Designing a minibinder against a VapC family toxin

The target was a type II toxin-antitoxin system VapC family toxin from the DPANN group.

Target sequence: MPILLDASFILAVDNERDIHHNKTPNAWIKIANGEYGQYFISDYIFDEISGVSLRKIGKEKTLNLCQRIIHDVPIINIDQHMFDEAWKIFTKTKLNLSFTDCTNIVLLKLINSKNIATFDKAFKEIKEINVIC

Starting binder sequence: EVDLEEVEKTAREQIEEILAYLEELKAKGISARLNLNLKVEVGGKEYSVSRSMFFDANKKFDASQLEFLLELLKGVVRARAAQ

Predicted structure:
Amino acid sequence: MPILLDASFILAVDNERDIHHNKTPNAWIKIANGEYGQYFISDYIFDEISGVSLRKIGKEKTLNLCQRIIHDVPIINIDQHMFDEAWKIFTKTKLNLSFTDCTNIVLLKLINSKNIATFDKAFKEIKEINVIC
Amino acid sequence: EVDLEEVEKTAREQIEEILAYLEELKAKGISARLNLNLKVEVGGKEYSVSRSMFFDANKKFDASQLEFLLELLKGVVRARAAQ
């Protein structure tokens, strides 16, 4: 089953100063070696990565990171139908999930996968999600 | 009830066309960022999925990337054609 890479995971892998950086080597090695098949992100995840990185490490390092993502990571576009389904999840859930988190759930359902690489603890409370971190 | 076998058959014809196009790019030594798209018609409605990826003419293409896109298309049809 493929694996969705959340912004928190990618940011932690990339930045030695990230609070979660030291937790990532085992998980990233497995993902990069294809243990979960294809890894991917959405364009919403890309947006979050670029924004957070710009604020934390500056433009030059953010361009380097984003160019590597654009080159190496498949990006799925969130369309209107995916947006509408994510909105339904966002309005119904009692969990502390961002709208981007809800789009992650929609994508996982569409590709019939449970695998997400994230440090967002809210996903551990979702019974059909397998959190890799 | 949605016929996912017919969806897969139609989509695999498009995958073969994509693979032929990628072989043409490889023969020309062209590396580029591509938007790959699969489309099907079910019950008079069109469904499509796309993904962007970098194609490197100097590396072996990983066909599992097209299988991923096929599974995404089937998921889209399953979720939306039943509405």
């Amino acid at each position: 089953m493929p694996i969705l890479l959340d912004a928190s995971f990618i940011l932690a892998v990339d930045n030695e100063r990230d609070i979660h950086h030291n937790k990532t080597p085992n998980a990233w090695i497995k993902i990069a070696n294809g243990e979960y098949g294809q890894y991917f992100i959405s364009d919403y995840i890309f947006d979050e990565i670029s924004g957070v990185s710009l604020r934390k490490i500056g433009k030059e390092k953010t361009l380097n990171l984003c160019q590597r993502i654009i080159h190496d990571v498949p990006i799925i576009n969130i369309d209107q139908h995916m947006f509408d389904e994510a909105w339904k999840i966002f309005t119904k859930t009692k969990l502390n999930l961002s709208f981007t988190d809800c789009t992650n759930i929609v994508l996982l359902k569409l590709i019939n996968s449970k695998n997400i690489a994230t440090f967002d603890k809210a996903f551990k409370e979702i019974k059909e999600i397998n959190v890799i971190c | 009830e949605v016929d996912l076998e017919e969806v897969e058959k139609t989509a695999r014809e498009q995958i073969e066309e994509i693979l032929a196009y990628l072989e043409e790019l490889k023969a020309k030594g062209i590396s580029a960022r591509l938007n790959l798209n699969l489309k099907v018609e079910v019950g008079g409605k069109e469904y499509s999925v796309s993904r962007s990826m970098f194609f490197d003419a100097n590396k072996k293409f990983d066909a599992s990337q097209l299988e991923f896109l096929l599974e995404l298309l089937k998921g889209v049809v399953r979720a939306r054609a039943a509405q």

Every structure described here, and every gain, loss or tie in binding, was a computational estimate rather than a measurement.

According to the structural model, the binder substitution F54L decreased binding to the target. In the starting design, which served as the first baseline, F54 sat on the binder's second strand and rested against H71, in a helix of the target. With leucine there, the binder could not be placed reliably. Leucine is hydrophobic too, so the loss may have come from giving up the flat aromatic ring.

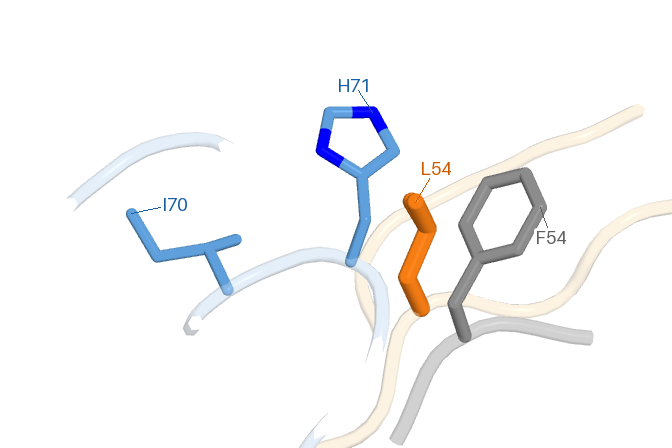
F54L near target I70 and H71, with the old side chain in gray, the new one in orange and target residues in blue. Each close-up shows one of several predicted models, with close polar atoms joined by dashes; some don't hold up in repeat predictions, and the text doesn't count them.

Following F54L and G75I together, the binder was predicted to bind less tightly than the baseline. G75, in its second helix, had only grazed target L110. Isoleucine offered more hydrophobic surface there, but the model again found no dependable arrangement of the complex. Since F54L had done the same alone, this showed only that G75I did not rescue it.

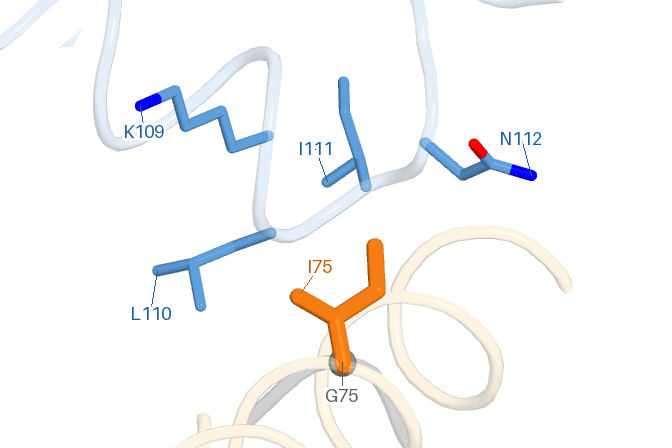
G75I near target K109, L110, I111 and N112, with the variant laid onto the earlier design's pose.

As for F54R, the binder ended up with worse predicted binding. A flexible, positively charged side chain replaced the ring beside target H71, and the binding mode became uncertain. Two quite different replacements had now fared poorly, and a plausible common cause was that neither was aromatic.

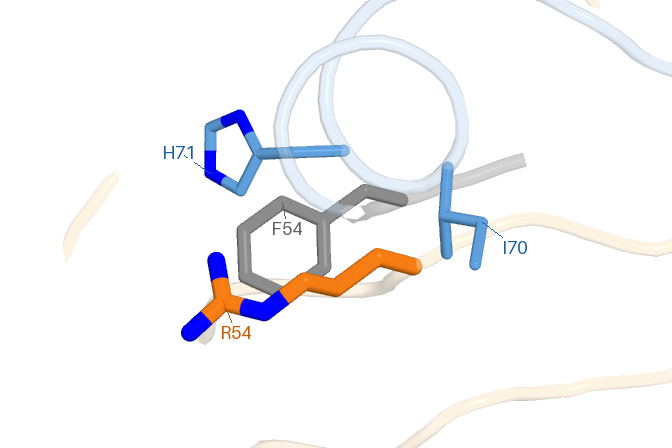
F54R beside target I70 and H71.

The next variant combined D62E and F68R, and modelled binding was diminished. Binder D62, in a loop, had just brushed target Q38, whereas F68, in the second helix, had nestled among target P2, Q38, F40, I76 and I111. The variant had no trustworthy placement. Putting a charge into that largely hydrophobic patch was the likelier culprit, although neither substitution was tested alone.

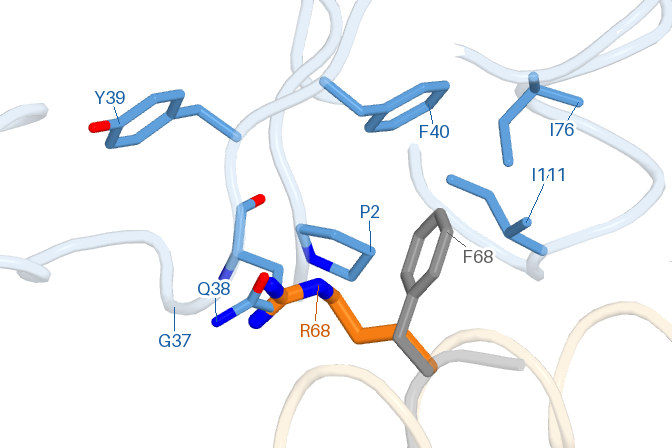
F68R among target P2, G37, Q38, Y39, F40, I76 and I111, with the variant laid onto the earlier design's pose.

The predicted affinity conferred by R33I with S50R trailed that of the baseline. R33, on the binder's first strand, had lain against target I70 and hydrogen bonded to its backbone, which an isoleucine side chain cannot do. S50, on the second strand, had been in marginal contact with target I76 and N77, where arginine added considerable bulk. With no reliable complex to inspect, either change could have been responsible.

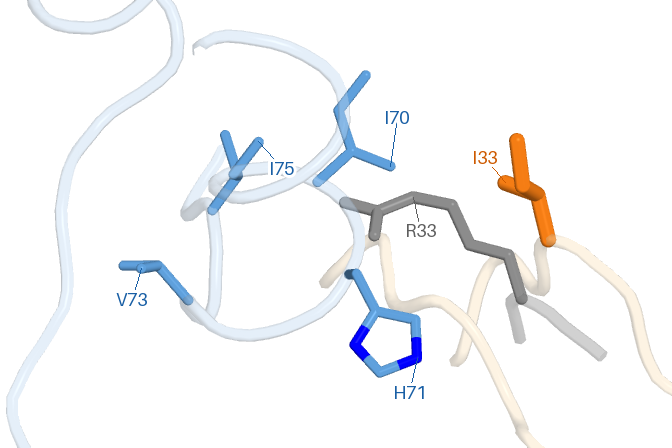
R33I near target I70, H71, V73 and I75.

According to the model, S52P with R80K decreased binding. The backbone of binder S52 had hydrogen bonded to the backbone of target I75, while R80, in the second helix, had formed a salt bridge with target D79 and leaned on H81. The variant could not be positioned with confidence. Proline lacks an amide hydrogen and tends to disrupt strands, whereas lysine keeps the positive charge, so S52P was the more natural suspect, though this remained an inference.

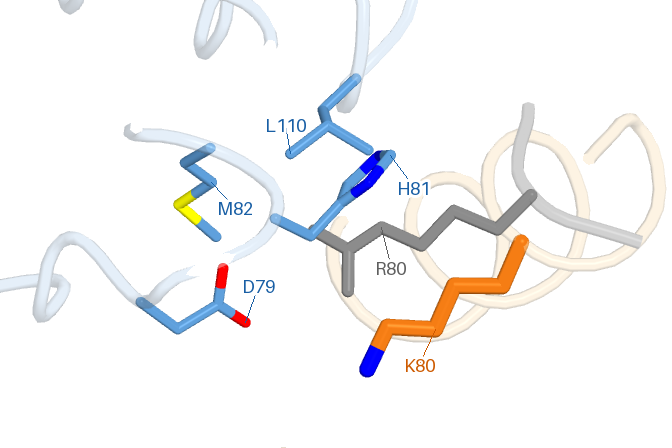
R80K near target D79, H81, M82 and L110.

Following S64A and Q65I, both in the second helix, the binder was predicted to bind more tightly. S64 had hydrogen bonded to target Q38, and Q65 had hardly reached it. Now A64 fitted against target G37 and Q38, and I65 also settled onto Q38. Elsewhere, binder R78 gained hydrogen bonds to the backbone of target K109 and L110, while R33 lost its hold on target I70 and F54 its contact with H71. Close nonpolar contact around Q38 may have been worth more than the serine's hydrogen bond, but the changes were too widespread to credit one residue. Both substitutions were carried into the new baseline.

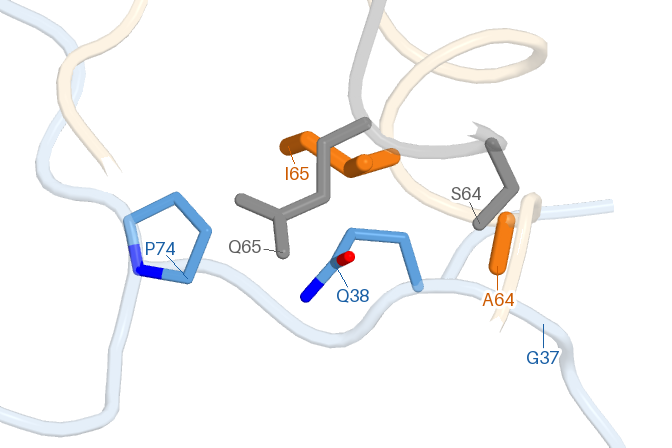
S64A and Q65I beside target G37, Q38 and P74.

As for E71H with R78L, the binder ended up binding worse in the prediction. In the second helix, E71 had rested on target I111, and R78 had supplied the new hydrogen bonds to the target backbone at K109 and L110. The model could not settle on a convincing complex for this variant. Leucine's side chain cannot donate those bonds, which could explain the drop, but histidine may also have fitted poorly.

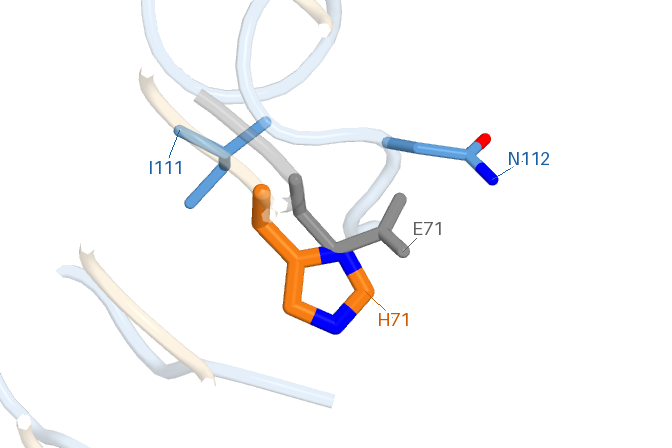
E71H near target I111 and N112.

Next came L19K with R33E, and computed binding was enhanced. Binder position 19, in the first helix, had no persistent contact with the target before or after. R33 had by now only skimmed target H71, and E33 made no lasting contact either. The contacts therefore did not explain the gain. Both substitutions were kept, and this variant became the baseline.

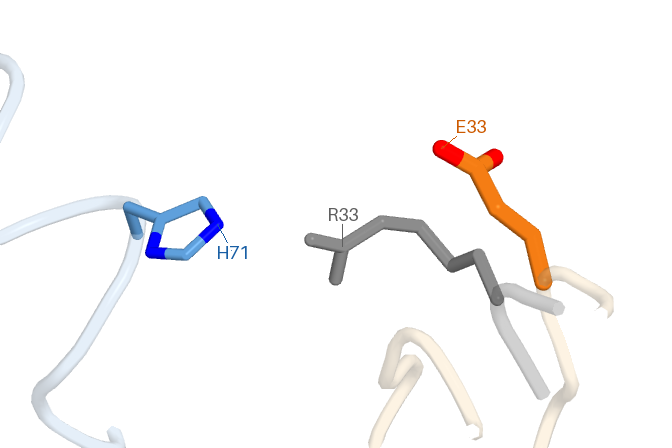
R33E near target H71.

The predicted affinity conferred by R51M far exceeded that of the baseline. On the binder's second strand, R51 had lain against target P74, and methionine reached both P74 and I76. Its neighbors engaged as well: S50 gained contact with target N77, including a hydrogen bond between their backbones, and S52 recovered the backbone bond to target I75 seen in the starting design. Binder R78 gave up its bond to target L110.

A flexible, uncharged side chain probably suited the hydrophobic surface of proline and isoleucine better than arginine had, letting the strand lie close enough to pair with the target's backbone. Because it was made alone, R51M could take the credit, and it joined the baseline.

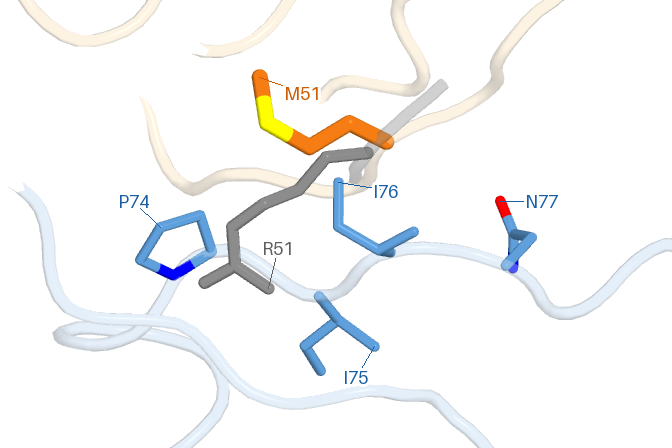
R51M beside target P74, I75, I76 and N77, with the old binder laid onto the new pose.

According to the model, S48H left binding essentially unaffected. Serine and histidine at this position on the second strand both made only glancing contact with target D79. The site seemed too peripheral for a larger side chain to matter, and the baseline kept S48.

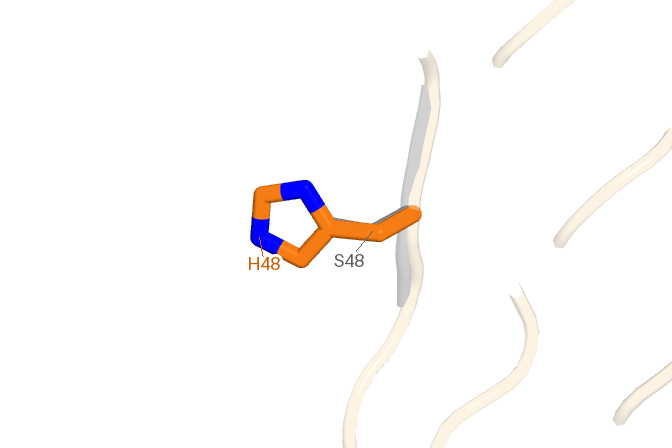
S48H, with no target residue close enough to be drawn.

Following E33N and S50N, the binder was expected to bind about as tightly as the baseline. E33, which had by now come to rest on target I70, gave way to an asparagine that scarcely met it. N50 preserved what S50 had done at target N77, including the backbone pairing and a further hydrogen bond. Either small polar residue apparently served at position 50, and the closer contact with I70 seemed dispensable. Neither substitution was adopted.

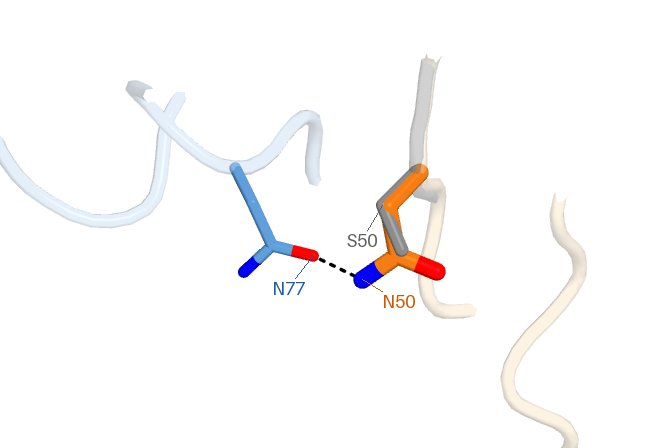
S50N beside target N77.

As for F54Y, the binder ended up with about the same predicted binding as before. F54 was back against target H71 in this baseline, and tyrosine sat there too. Although leucine and arginine had been tried on an earlier design, the contrast supported a preference for an aromatic ring. The added hydroxyl brought no evident benefit, so F54 stayed.

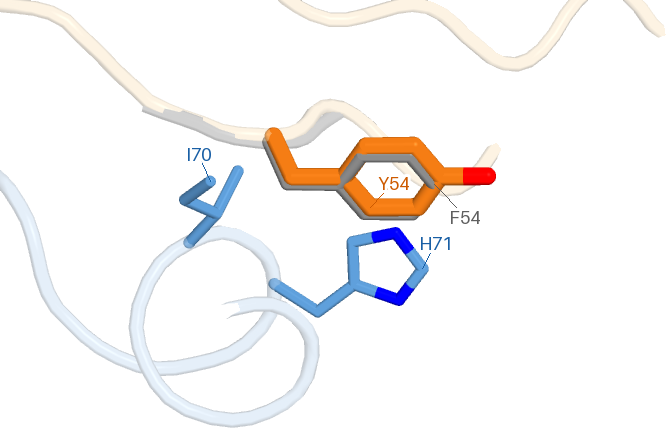
F54Y beside target I70 and H71.

The next variant carried V76T, and modelled binding was largely unaffected. V76, in the binder's second helix, had pressed against target L110, while the similarly shaped but more polar threonine only brushed it. Binder R80 also lost its salt bridge with target D79, and Q83 gained a hydrogen bond to target E85. These shifts may have offset one another, or each may have mattered little. Valine was retained.

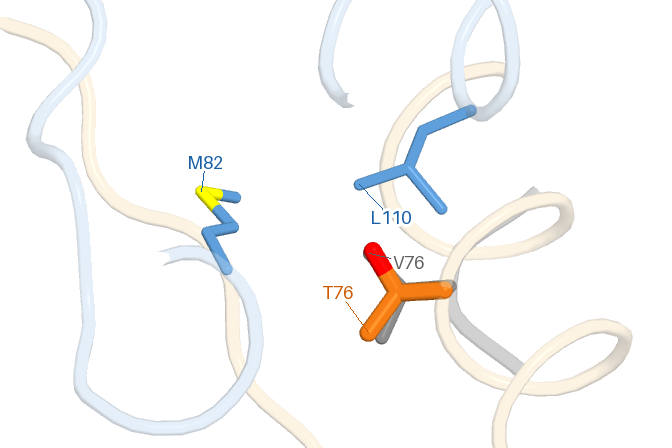
V76T near target M82 and L110.

The predicted affinity conferred by A64Y with L72F roughly equaled that of the baseline. A64 now had only a faint contact with target Q38, which tyrosine made more substantial. L72, in the second helix, had been seated on target I76, L110 and I111, and phenylalanine extended that reach to F40 and L107. The patch evidently had room for a ring, but the extra contact brought no clear gain, and the baseline stood.

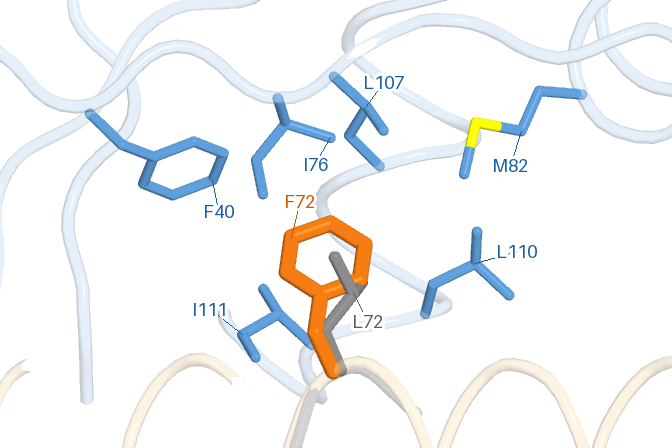
L72F among target F40, I76, M82, L107, L110 and I111.

According to the model, L72I left binding about where it was. Isoleucine stayed against target I76 and I111 but lost leucine's contact with L110. Together with the phenylalanine variant, this suggested that position 72 accepted hydrophobic side chains of several shapes. The baseline kept leucine.

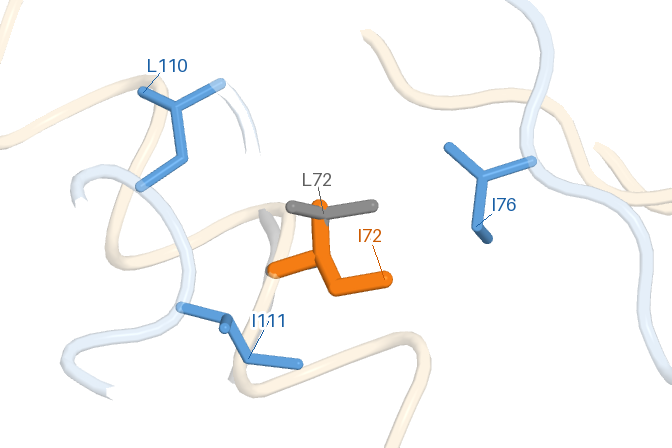
L72I beside target I76, L110 and I111.

The best design overall was thus the R51M variant, carrying L19K, R33E, R51M, S64A and Q65I. It was predicted to bind far better than the starting design, and its interface was modelled with confidence.

Final binder sequence: EVDLEEVEKTAREQIEEIKAYLEELKAKGISAELNLNLKVEVGGKEYSVSMSMFFDANKKFDAAILEFLLELLKGVVRARAAQ

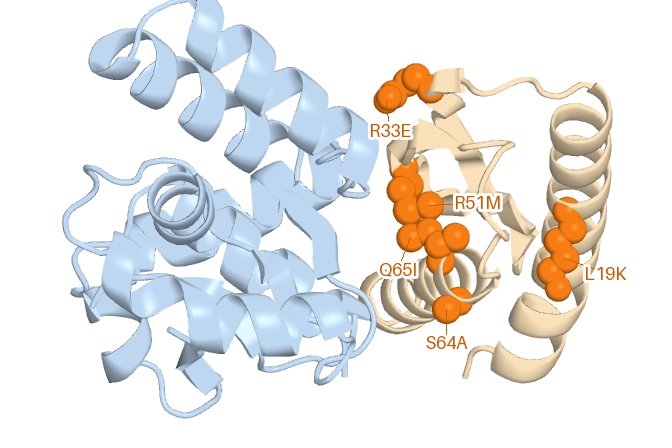
The whole final complex, with the target in pale blue, the binder in pale orange and the side chains that differ from the start as orange spheres.

For this target, the predictions favored a binder strand running along the target's P74 to N77 stretch, with backbone hydrogen bonds from binder positions 50 and 52 to target N77 and I75. They favored methionine over arginine at 51, against target P74 and I76, and accepted serine or asparagine at 50. At 54, beside target H71, they favored an aromatic ring, either phenylalanine or tyrosine.

On the binder's second helix, the favored arrangement put F68 into the patch formed by target P2, Q38, F40, I76 and I111, with a hydrophobic residue at 72 against target I76 and I111. Alanine at 64 and isoleucine at 65 were favored as a pair near target Q38. V76 on target L110 and the salt bridge from R80 to target D79 completed the interface, though both could weaken without a clear predicted cost.

The predictions argued most directly against leucine or arginine at 54 and against keeping arginine at 51. A charge at 68, proline at 52 and leucine in place of R78 also looked best avoided, with the caveat that each was only seen alongside another substitution.